# Side-chain swaps in an antibody Fv against a TfoX N-terminal domain

Target, a TfoX N-terminal domain-containing protein from Rhodospirillales (possibly just one domain of it): MLPSSFVGHVLDLLRPLGGVSARRMFGGYGLYKDGLMFALIAEDILYFKADTATEPSFRSAGMHPFTYRRRGRRTPVVMSYWEASPELFDDAEAMARWAARALDAAGRARKSGPTRPKPAPQNF

Starting Fv, heavy and light variable domains: VH: QVQLKESGPGILQPSQTLSLTCSFSGFSLGLLNTRESWIRQPSGKGLEWLAHIDFSNEKSYNPSLKSRLKISKDTSNNQVFLKITSVDTADTATYYCVQYPYDYWGQGTSVTVSS VL: DIVLTQSPGSLAVSLGQRATISCRASESVEEGFISKLHWYQQKPGQPPKLLIYRGFLLASGIPDRFSGSGSRTDFTLTINPVEADDVATYYCQQRNELPITFGAGTKLEIK

Predicted complex (target, then binder):
């Protein structure tokens, strides 16, 4: 399976992080570094992993979390991945900072789930 | 603030080539994975997608008009172009440029092909 | 091509009541759990304005009296309550496959 042109573009922008790869998922792609899913792409929009420490920054910038609805379920799934502002694509330094924050949030999520395993999302 | 503005000839004759320009401001072409698209609407009728061009300069056309359509992009001037060859009265419409996935629309430009 | 069939072609609804508009696709417009089906509002002399994207999500600045539901091939736009400002033509659009296609539109009037 070949990634979309946007997935390739995002991987190019994130090259300074090193070791970033994309994996096809239902409805999009997951972005990984060192086995951690720190971002996803759906409908050509990039989303970064967030947590309680970083979500306020996304919200104040008017960004929204990735949301989808499973078949037969009334309540939508709201994921902890938030839109990367389009302006970040014009600012390589800011893009790198936000990607690094996403990696940190993904790392914290893995460490802070002691009662249950926290597998990377496989479907959206 | 992102703005798209279409421009075109307003009126032209059958058999001529329609040339349309979409100018972007507040947004730099070539830096985001977007698809710059053309959609038209005859007066009082529905919407018809014509073409798009993406970040990689890959082009897609509506098959019903493909032989008459040419889309192109000039990233240095922040513009996208559409040409429609051999126009006739059926090409009379309002033409919109649209940018996906962000769903930015221009105001549209009216084109009349006079009989 | 994916054909989108809207119904009704027009409707008249009293202020404060519910309006329901249907869009049926000839093939599924979903990839995974993502519906690539969108709803637009268009008033005379204006470009279409996005209301609902990916089947059920409100576009920025759209009031929550607009809602979307459905999946795969059958989608619904609901306006509840209908207000005078809602007089417009409504279109569904799919972006699951090229060519991008639209429904023929539904005209909403106040009776």
């Amino acid at each position: 399976m070949l990634p979309s042109s946007f997935v390739g573009h995002v991987l190019d922008l994130l090259r300074p992080l090193g070791g970033v790869s994309a994996r096809r998922m239902f409805g999009g792609y997951g972005l990984y570094k060192d086995g951690l899913m720190f971002a996803l792409i759906a409908e050509d929009i990039l989303y970064f992993k967030a947590d309680t420490a970083t979500e306020p920054s996304f919200r104040s910038a008017g960004m929204h979390p990735f949301t989808y609805r499973r078949r037969g379920r009334r309540t939508p799934v709201v994921m902890s991945y938030w839109e990367a502002s389009p302006e970040l694509f014009d600012d390589a330094e800011a893009m790198a900072r936000w990607a690094a924050r996403a990696l940190d949030a993904a790392g914290r999520a893995r460490k802070s789930g002691p009662t249950r395993p926290k597998p990377a999302p496989q479907n959206f | 603030q992102v703005q798209l503005k279409e421009s075109g000839p307003g009126i032209l004759q059958p058999s001529q080539t329609l040339s349309l320009t979409c100018s972007f401001s507040g947004f730099s072409l070539g830096l985001l994975n977007t698809r710059e698209s053309w959609i038209r609407q005859p007066s009082g009728k529905g919407l018809e997608w014509l073409a798009h061009i993406d970040f990689s300069n890959e082009k897609s056309y509506n098959p019903s008009l493909k032989s008459r359509l040419k889309i192109s992009k000039d990233t240095s001037n922040n513009q996208v172009f559409l040409k429609i060859t051999s126009v006739d009265t059926a090409d009379t419409a309002t033409y919109y440029c649209v940018q996906y996935p962000y769903d930015y629309w221009g105001q549209g430009t009216s084109v009349t092909v006079s009989s | 091509d994916i054909v989108l069939t809207q119904s009704p072609g027009s409707l008249a609804v009293s202020l404060g009541q519910r309006a329901t508009i249907s869009c049926r696709a000839s093939e599924s417009v979903e990839e995974g759990f993502i519906s690539k089906l969108h709803w637009y509002q268009q008033k005379p002399g204006q470009p279409p304005k996005l209301l609902i994207y990916r089947g059920f999500l409100l576009a920025s600045g759209i009031p929550d009296r607009f809602s979307g539901s459905g999946s795969r091939t059958d989608f619904t736009l609901t306006i509840n309550p209908v207000e005078a400002d809602d007089v417009a033509t409504y279109y569904c659009q799919q972006r699951n496959e090229l060519p991008i296609t639209f429904g023929a539109g539904t005209k909403l009037e106040i009776k």

H: and L: mark the antibody's heavy and light chains, and unprefixed residues belong to the target. Numbering is sequential along each chain, not a standard antibody scheme.

The heavy chain starts out against helical surfaces carrying F6 and H9, and P86, F89 and D90. The light chain covers a loop running from F66 through R71 to P76. Between them lies the acidic pair E43 and D44, with L:K36 facing the first and H:R35 the second.

All structures here are predictions, and every outcome comes from comparing modelled interfaces, with nothing measured. Each variant is built on and judged against the incumbent, the best design up to that point.

## Variant 1: H:L32F

H:L32F is predicted to be damaging. The leucine, in CDR-H1, rests against P86 and F89. Phenylalanine is also hydrophobic, but its larger, rigid ring may fit this spot poorly. The variant has no reliable pose, so that remains an inference, and the starting design stays.

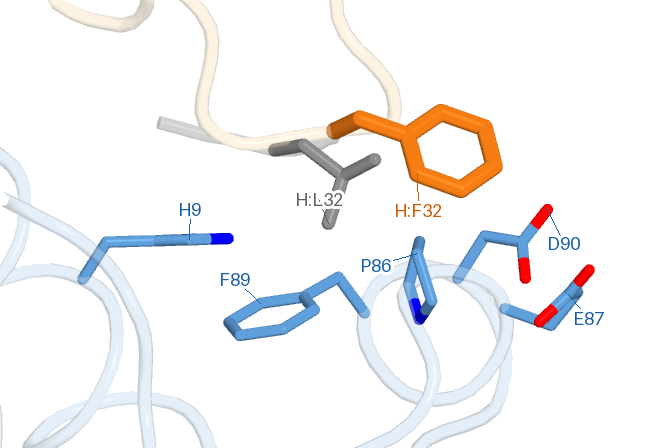
H:L32F near H9, P86, E87, F89 and D90, with the old side chain gray, the new one orange and target residues blue. In every panel, a dashed line is a polar contact in that particular model; the description keeps to bonds found in a majority of the models.

## Variant 2: H:L31I + L:E30S + L:E31R

With H:L31I + L:E30S + L:E31R, predicted binding is much weaker. In the incumbent, H:L31 lies against D90 and makes a backbone hydrogen bond to H9. In CDR-L1, L:E30 forms a salt bridge with R71, while L:E31 has no consistent partner.

The light-chain swaps remove two negative charges and add a positive one, which could be unwelcome near an arginine-rich target loop. Isoleucine also moves the branch closer to the CDR-H1 backbone. With no trustworthy pose and three simultaneous swaps, the cause is unresolved. All three are dropped.

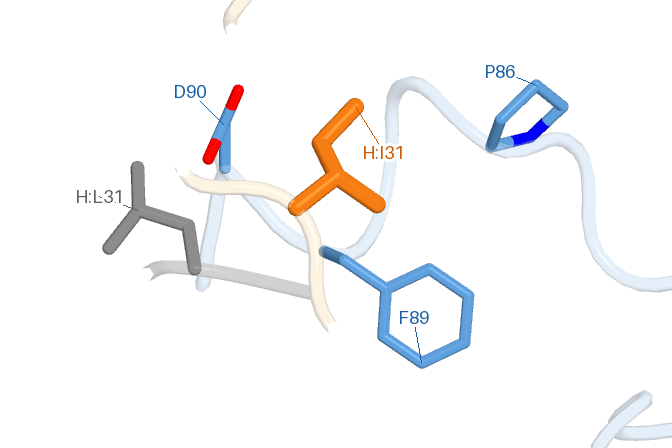
H:L31I shown with P86, F89 and D90.

## Variant 3: H:S28T + H:N33K + L:F56Y

H:S28T + H:N33K + L:F56Y is expected to hurt badly. H:S28 only grazes D90, whereas H:N33 touches F6 and hydrogen bonds to D44. L:F56, in CDR-L2, nestles against T67, Y68, R69 and P76.

Lysine might seem a natural partner for D44, but it would also bring a charge next to F6. Tyrosine adds a hydroxyl to a ring already surrounded by neighbours. Either could be costly, but the complex cannot be placed with confidence and no swap is isolated. None is kept.

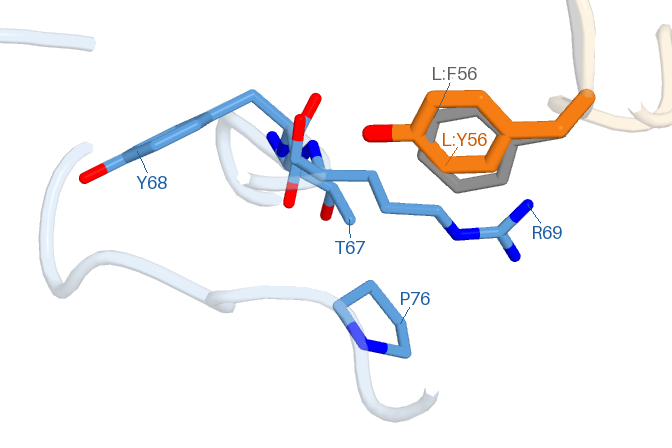
L:F56Y beside T67, Y68, R69 and P76, with the variant superimposed on the earlier design's pose.

## Variant 4: L:F56Q

L:F56Q is predicted to be severely damaging. Glutamine replaces the flat, nonpolar face lying along T67, Y68, R69 and P76 with a flexible polar chain. No dependable pose emerges, but this single swap suggests that the ring's packing is an important anchor. Phenylalanine stays.

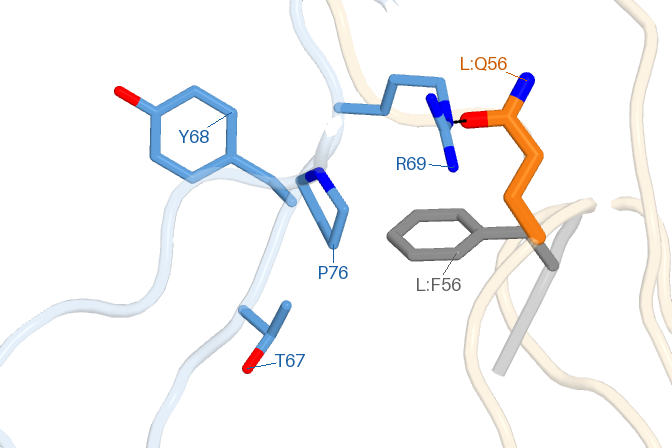
L:F56Q shown with T67, Y68, R69 and P76.

## Variant 5: L:F56R

Predicted binding is far weaker with L:F56R. Arginine is long and has a planar tip, yet it is apparently no substitute for the ring, and it would put a positive charge beside R69. Lost packing and repulsion are both plausible, though the pose is too uncertain to separate them. The swap is discarded.

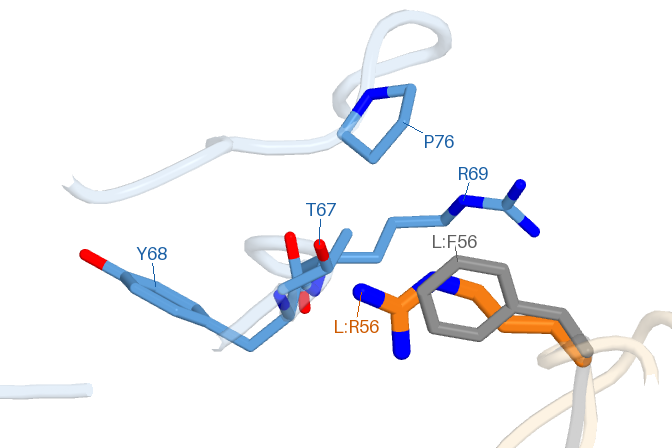
L:F56R beside T67, Y68, R69 and P76, overlaid on the pose of the earlier design.

## Variant 6: H:S28N

H:S28N is expected to help. Asparagine offers a longer polar side chain at the edge of CDR-H1, but like serine it only brushes D90. Nearby, the backbone hydrogen bond from H:L31 to H9 disappears. The contacts do not explain the gain, although a small shift in the loop is possible. This variant becomes the incumbent.

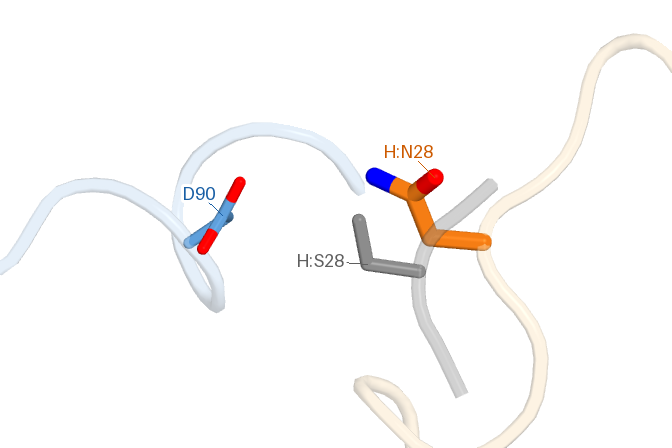
H:S28N shown with D90.

## Variant 7: H:L32F + H:Y102W + L:F33E

H:L32F + H:Y102W + L:F33E is predicted to be highly damaging. Before the swaps, H:L32 touches P86 and F89, H:Y102 in CDR-H3 also touches P86, and L:F33 lies against Y68, R70 and F124.

The variant enlarges two side chains around the same proline and trades a light-chain ring for an acid. Crowding and lost hydrophobic contact are reasonable suspects, but there is no credible pose to inspect. H:L32F was already unfavorable alone, and the share of the other two is unknown. The incumbent is unchanged.

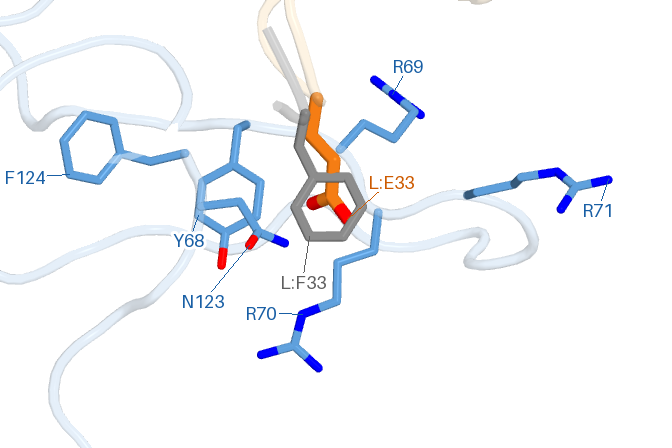
L:F33E shown with Y68, R69, R70, R71, N123 and F124.

## Variant 8: L:K36H

With L:K36H, predicted binding is much stronger. This CDR-L1 lysine formed a salt bridge with E43 in the starting model, but in the incumbent it merely rests against that residue. Histidine keeps the contact and adds a hydrogen bond. Elsewhere, L:I34 gains contact with A42, and H:R35 now touches L2 and hydrogen bonds to the backbone of P3.

A compact ring may present its hydrogen-bonding group to E43 more consistently than a flexible lysine, letting the neighbours settle in. An opposite charge is not automatically the best partner for an acid. The new incumbent carries H:S28N + L:K36H.

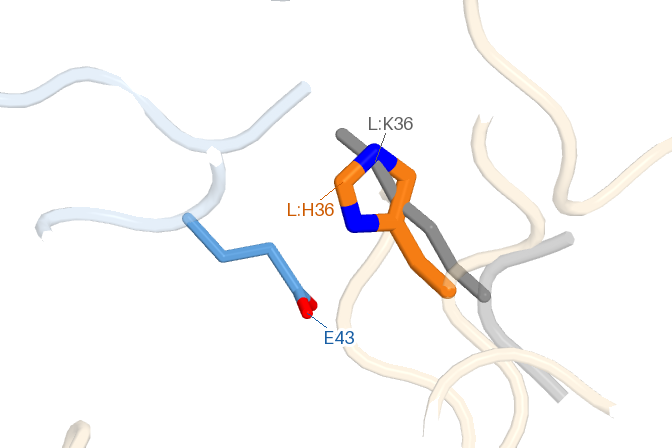
L:K36H shown with E43.

## Variant 9: H:L32R

H:L32R is predicted to be tolerated, with no clear gain. The leucine, which by now touches only F89, gives way to an arginine that lies along P86, hydrogen bonds to its backbone and forms a salt bridge with D90.

Those polar contacts may just offset the lost F89 contact and the cost of stripping water from charged groups. Arginine can also bend in ways that phenylalanine cannot, which may explain their different results. The incumbent keeps leucine.

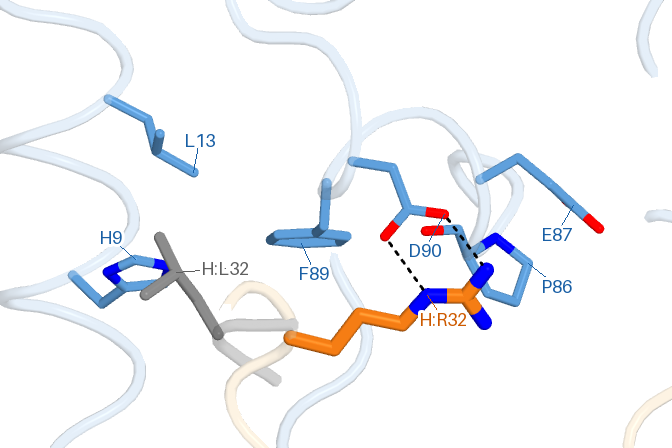
H:L32R among H9, L13, P86, E87, F89 and D90.

## Variant 10: H:L31Y + H:L32R + H:N33L

H:L31Y + H:L32R + H:N33L is predicted to be advantageous. H:Y31 sits against D90, as leucine did. H:R32 again gives up F89 for packing and a backbone hydrogen bond at P86, plus the D90 salt bridge. H:N33 was touching F6 and F89, and H:L33 keeps both while reaching H9. H:R35 loses its contact with L2.

Leucine plausibly suits that aromatic patch better than a polar amide, and it may cover F89 while arginine attends to D90. Since H:L32R alone was neutral, the gain seems to need at least one of the other swaps, but neither is tested separately. All three enter the incumbent.

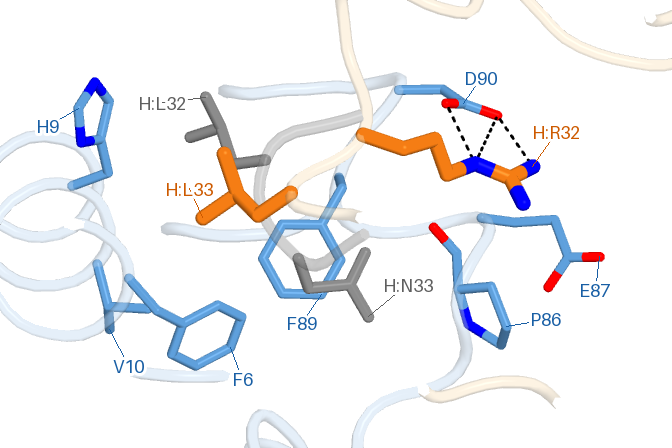
H:N33L and H:L32R shown with F6, H9, V10, P86, E87, F89 and D90.

## Variant 11: H:D54G

H:D54G leaves predicted binding about the same. The CDR-H2 aspartate hardly reaches S5, and glycine has no lasting contact. Around it, H:S56 gains a hydrogen bond to H9 and H:E58 gains one to S5, while H:F55 loses its packing against S5 and F6. A more flexible loop may simply be exchanging one set of contacts for a comparable one. The swap is not adopted.

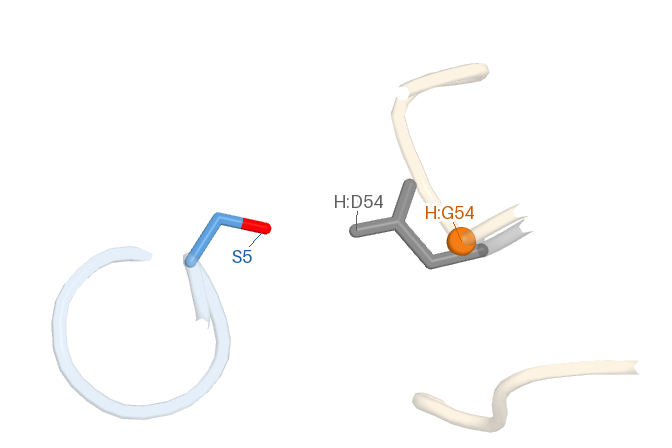
H:D54G shown with S5.

## Variant 12: L:F56E

L:F56E is expected to hurt. Glutamate touches R69 and forms a salt bridge with it, but the ring's contacts with T67, Y68 and P76 vanish. L:I34 gains E43 while losing F66, L:E31 loses G27, and H:Y102 loses I45.

Charge pairing apparently cannot replace broad packing on this loop. The penalty is milder than for glutamine or arginine, perhaps thanks to the salt bridge, though those swaps were made on an earlier incumbent. L:F56 is retained.

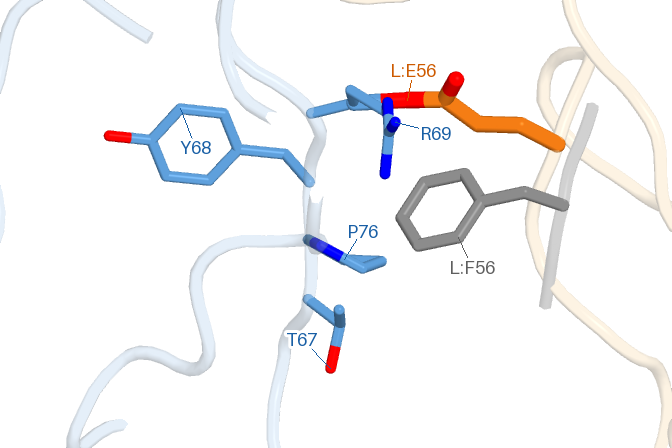
L:F56E shown with T67, Y68, R69 and P76.

## Variant 13: H:F55Y

H:F55Y is predicted to be tolerated, without improving matters. Tyrosine preserves this CDR-H2 ring's contacts with S5, F6 and H9 and adds a hydrogen bond to the F6 backbone. Across the interface, L:E31 and L:I34 both lose G27, and L:H38 loses its hydrogen bond to E43. The local gain may be cancelled by those losses, and the incumbent stands.

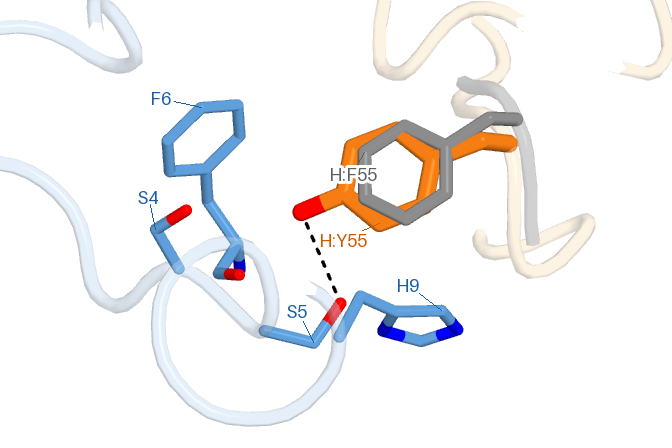
H:F55Y shown with S4, S5, F6 and H9.

## Variant 14: H:F27L

Predicted binding is essentially unchanged by H:F27L. The phenylalanine in CDR-H1 only skims D90, and the smaller leucine makes no regular target contact. H:Y102 loses I45 and L:R54 loses a hydrogen bond to the A42 backbone, with little apparent cost. The position seems peripheral to recognition, and the swap is left out.

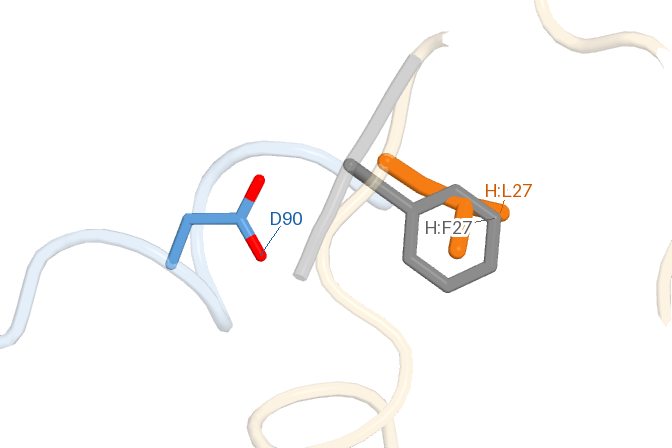
H:F27L shown with D90.

## Variant 15: L:F33L

L:F33L is expected to neither help nor hurt. In this incumbent, L:F33 lies against F26 and Y68, and leucine reaches both, although the salt bridge between L:E30 and R71 is lost. Hydrophobic bulk appears sufficient here, even without an aromatic ring. With nothing gained, phenylalanine remains.

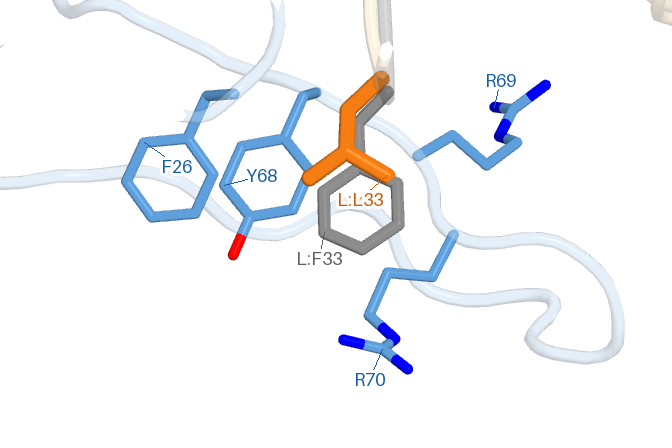
L:F33L shown with F26, Y68, R69 and R70.

## Variant 16: H:R32F

H:R32F makes predicted binding much weaker. Phenylalanine touches P86, E87 and D90, but it can form neither arginine's hydrogen bond to the P86 backbone nor its salt bridge with D90. The ring now sits against acidic groups without offering them a polar partner.

Leucine lacked those bonds too and matched arginine earlier, so their loss is probably only part of the story. Together with variant 1, this points to a poor fit for the ring itself. Arginine stays.

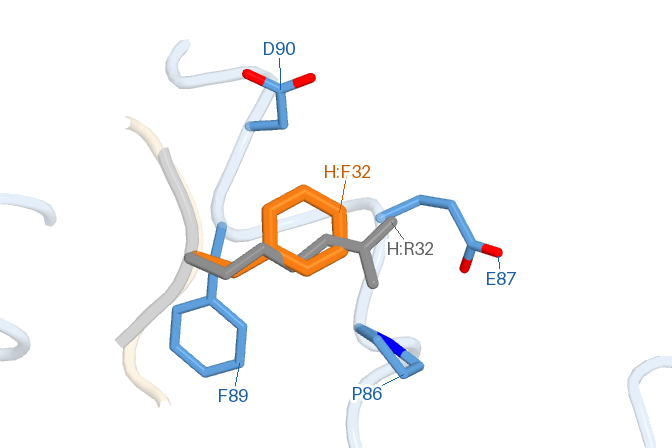
H:R32F shown with P86, E87, F89 and D90.

## The resulting design

The best design is variant 10, which carries H:S28N + H:L31Y + H:L32R + H:N33L + L:K36H. Its predicted binding is far stronger than that of the starting Fv, and its interface is modelled with confidence.

Final sequences: VH: QVQLKESGPGILQPSQTLSLTCSFSGFNLGYRLTRESWIRQPSGKGLEWLAHIDFSNEKSYNPSLKSRLKISKDTSNNQVFLKITSVDTADTATYYCVQYPYDYWGQGTSVTVSS VL: DIVLTQSPGSLAVSLGQRATISCRASESVEEGFISHLHWYQQKPGQPPKLLIYRGFLLASGIPDRFSGSGSRTDFTLTINPVEADDVATYYCQQRNELPITFGAGTKLEIK

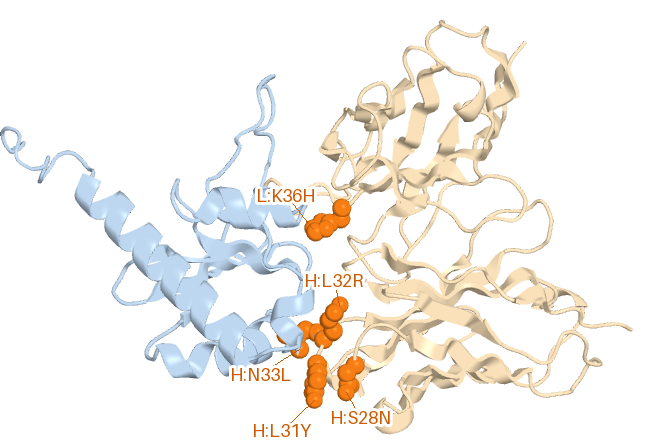
The whole final complex, with the target pale blue, the binder pale orange and side chains that differ from the start as orange spheres.

## What the predictions favor against this target

On the light chain, the predictions favor phenylalanine at L:56, spread across T67, Y68, R69 and P76, and histidine at L:36, hydrogen bonded to E43. L:33 accepts either phenylalanine or leucine against F26 and Y68. L:H38 and L:R54 also engage E43, L:I34 contacts F26, G27, A42 and F66, and H:R35 pairs with D44, though these positions were never varied.

On the heavy chain, the favored CDR-H1 combines tyrosine at H:31 against D90, arginine at H:32 spanning P86 and D90, and leucine at H:33 over F6, H9 and F89. Treat these as a set. Asparagine is preferred to serine at H:28 for reasons that remain unclear, and either phenylalanine or tyrosine serves at H:55 against S5, F6 and H9.

The models argue against phenylalanine at H:32 and against glutamine, arginine or glutamate at L:56. They also caution against judging a swap by one new salt bridge or hydrogen bond, since several variants gain one with no predicted benefit while giving up packing.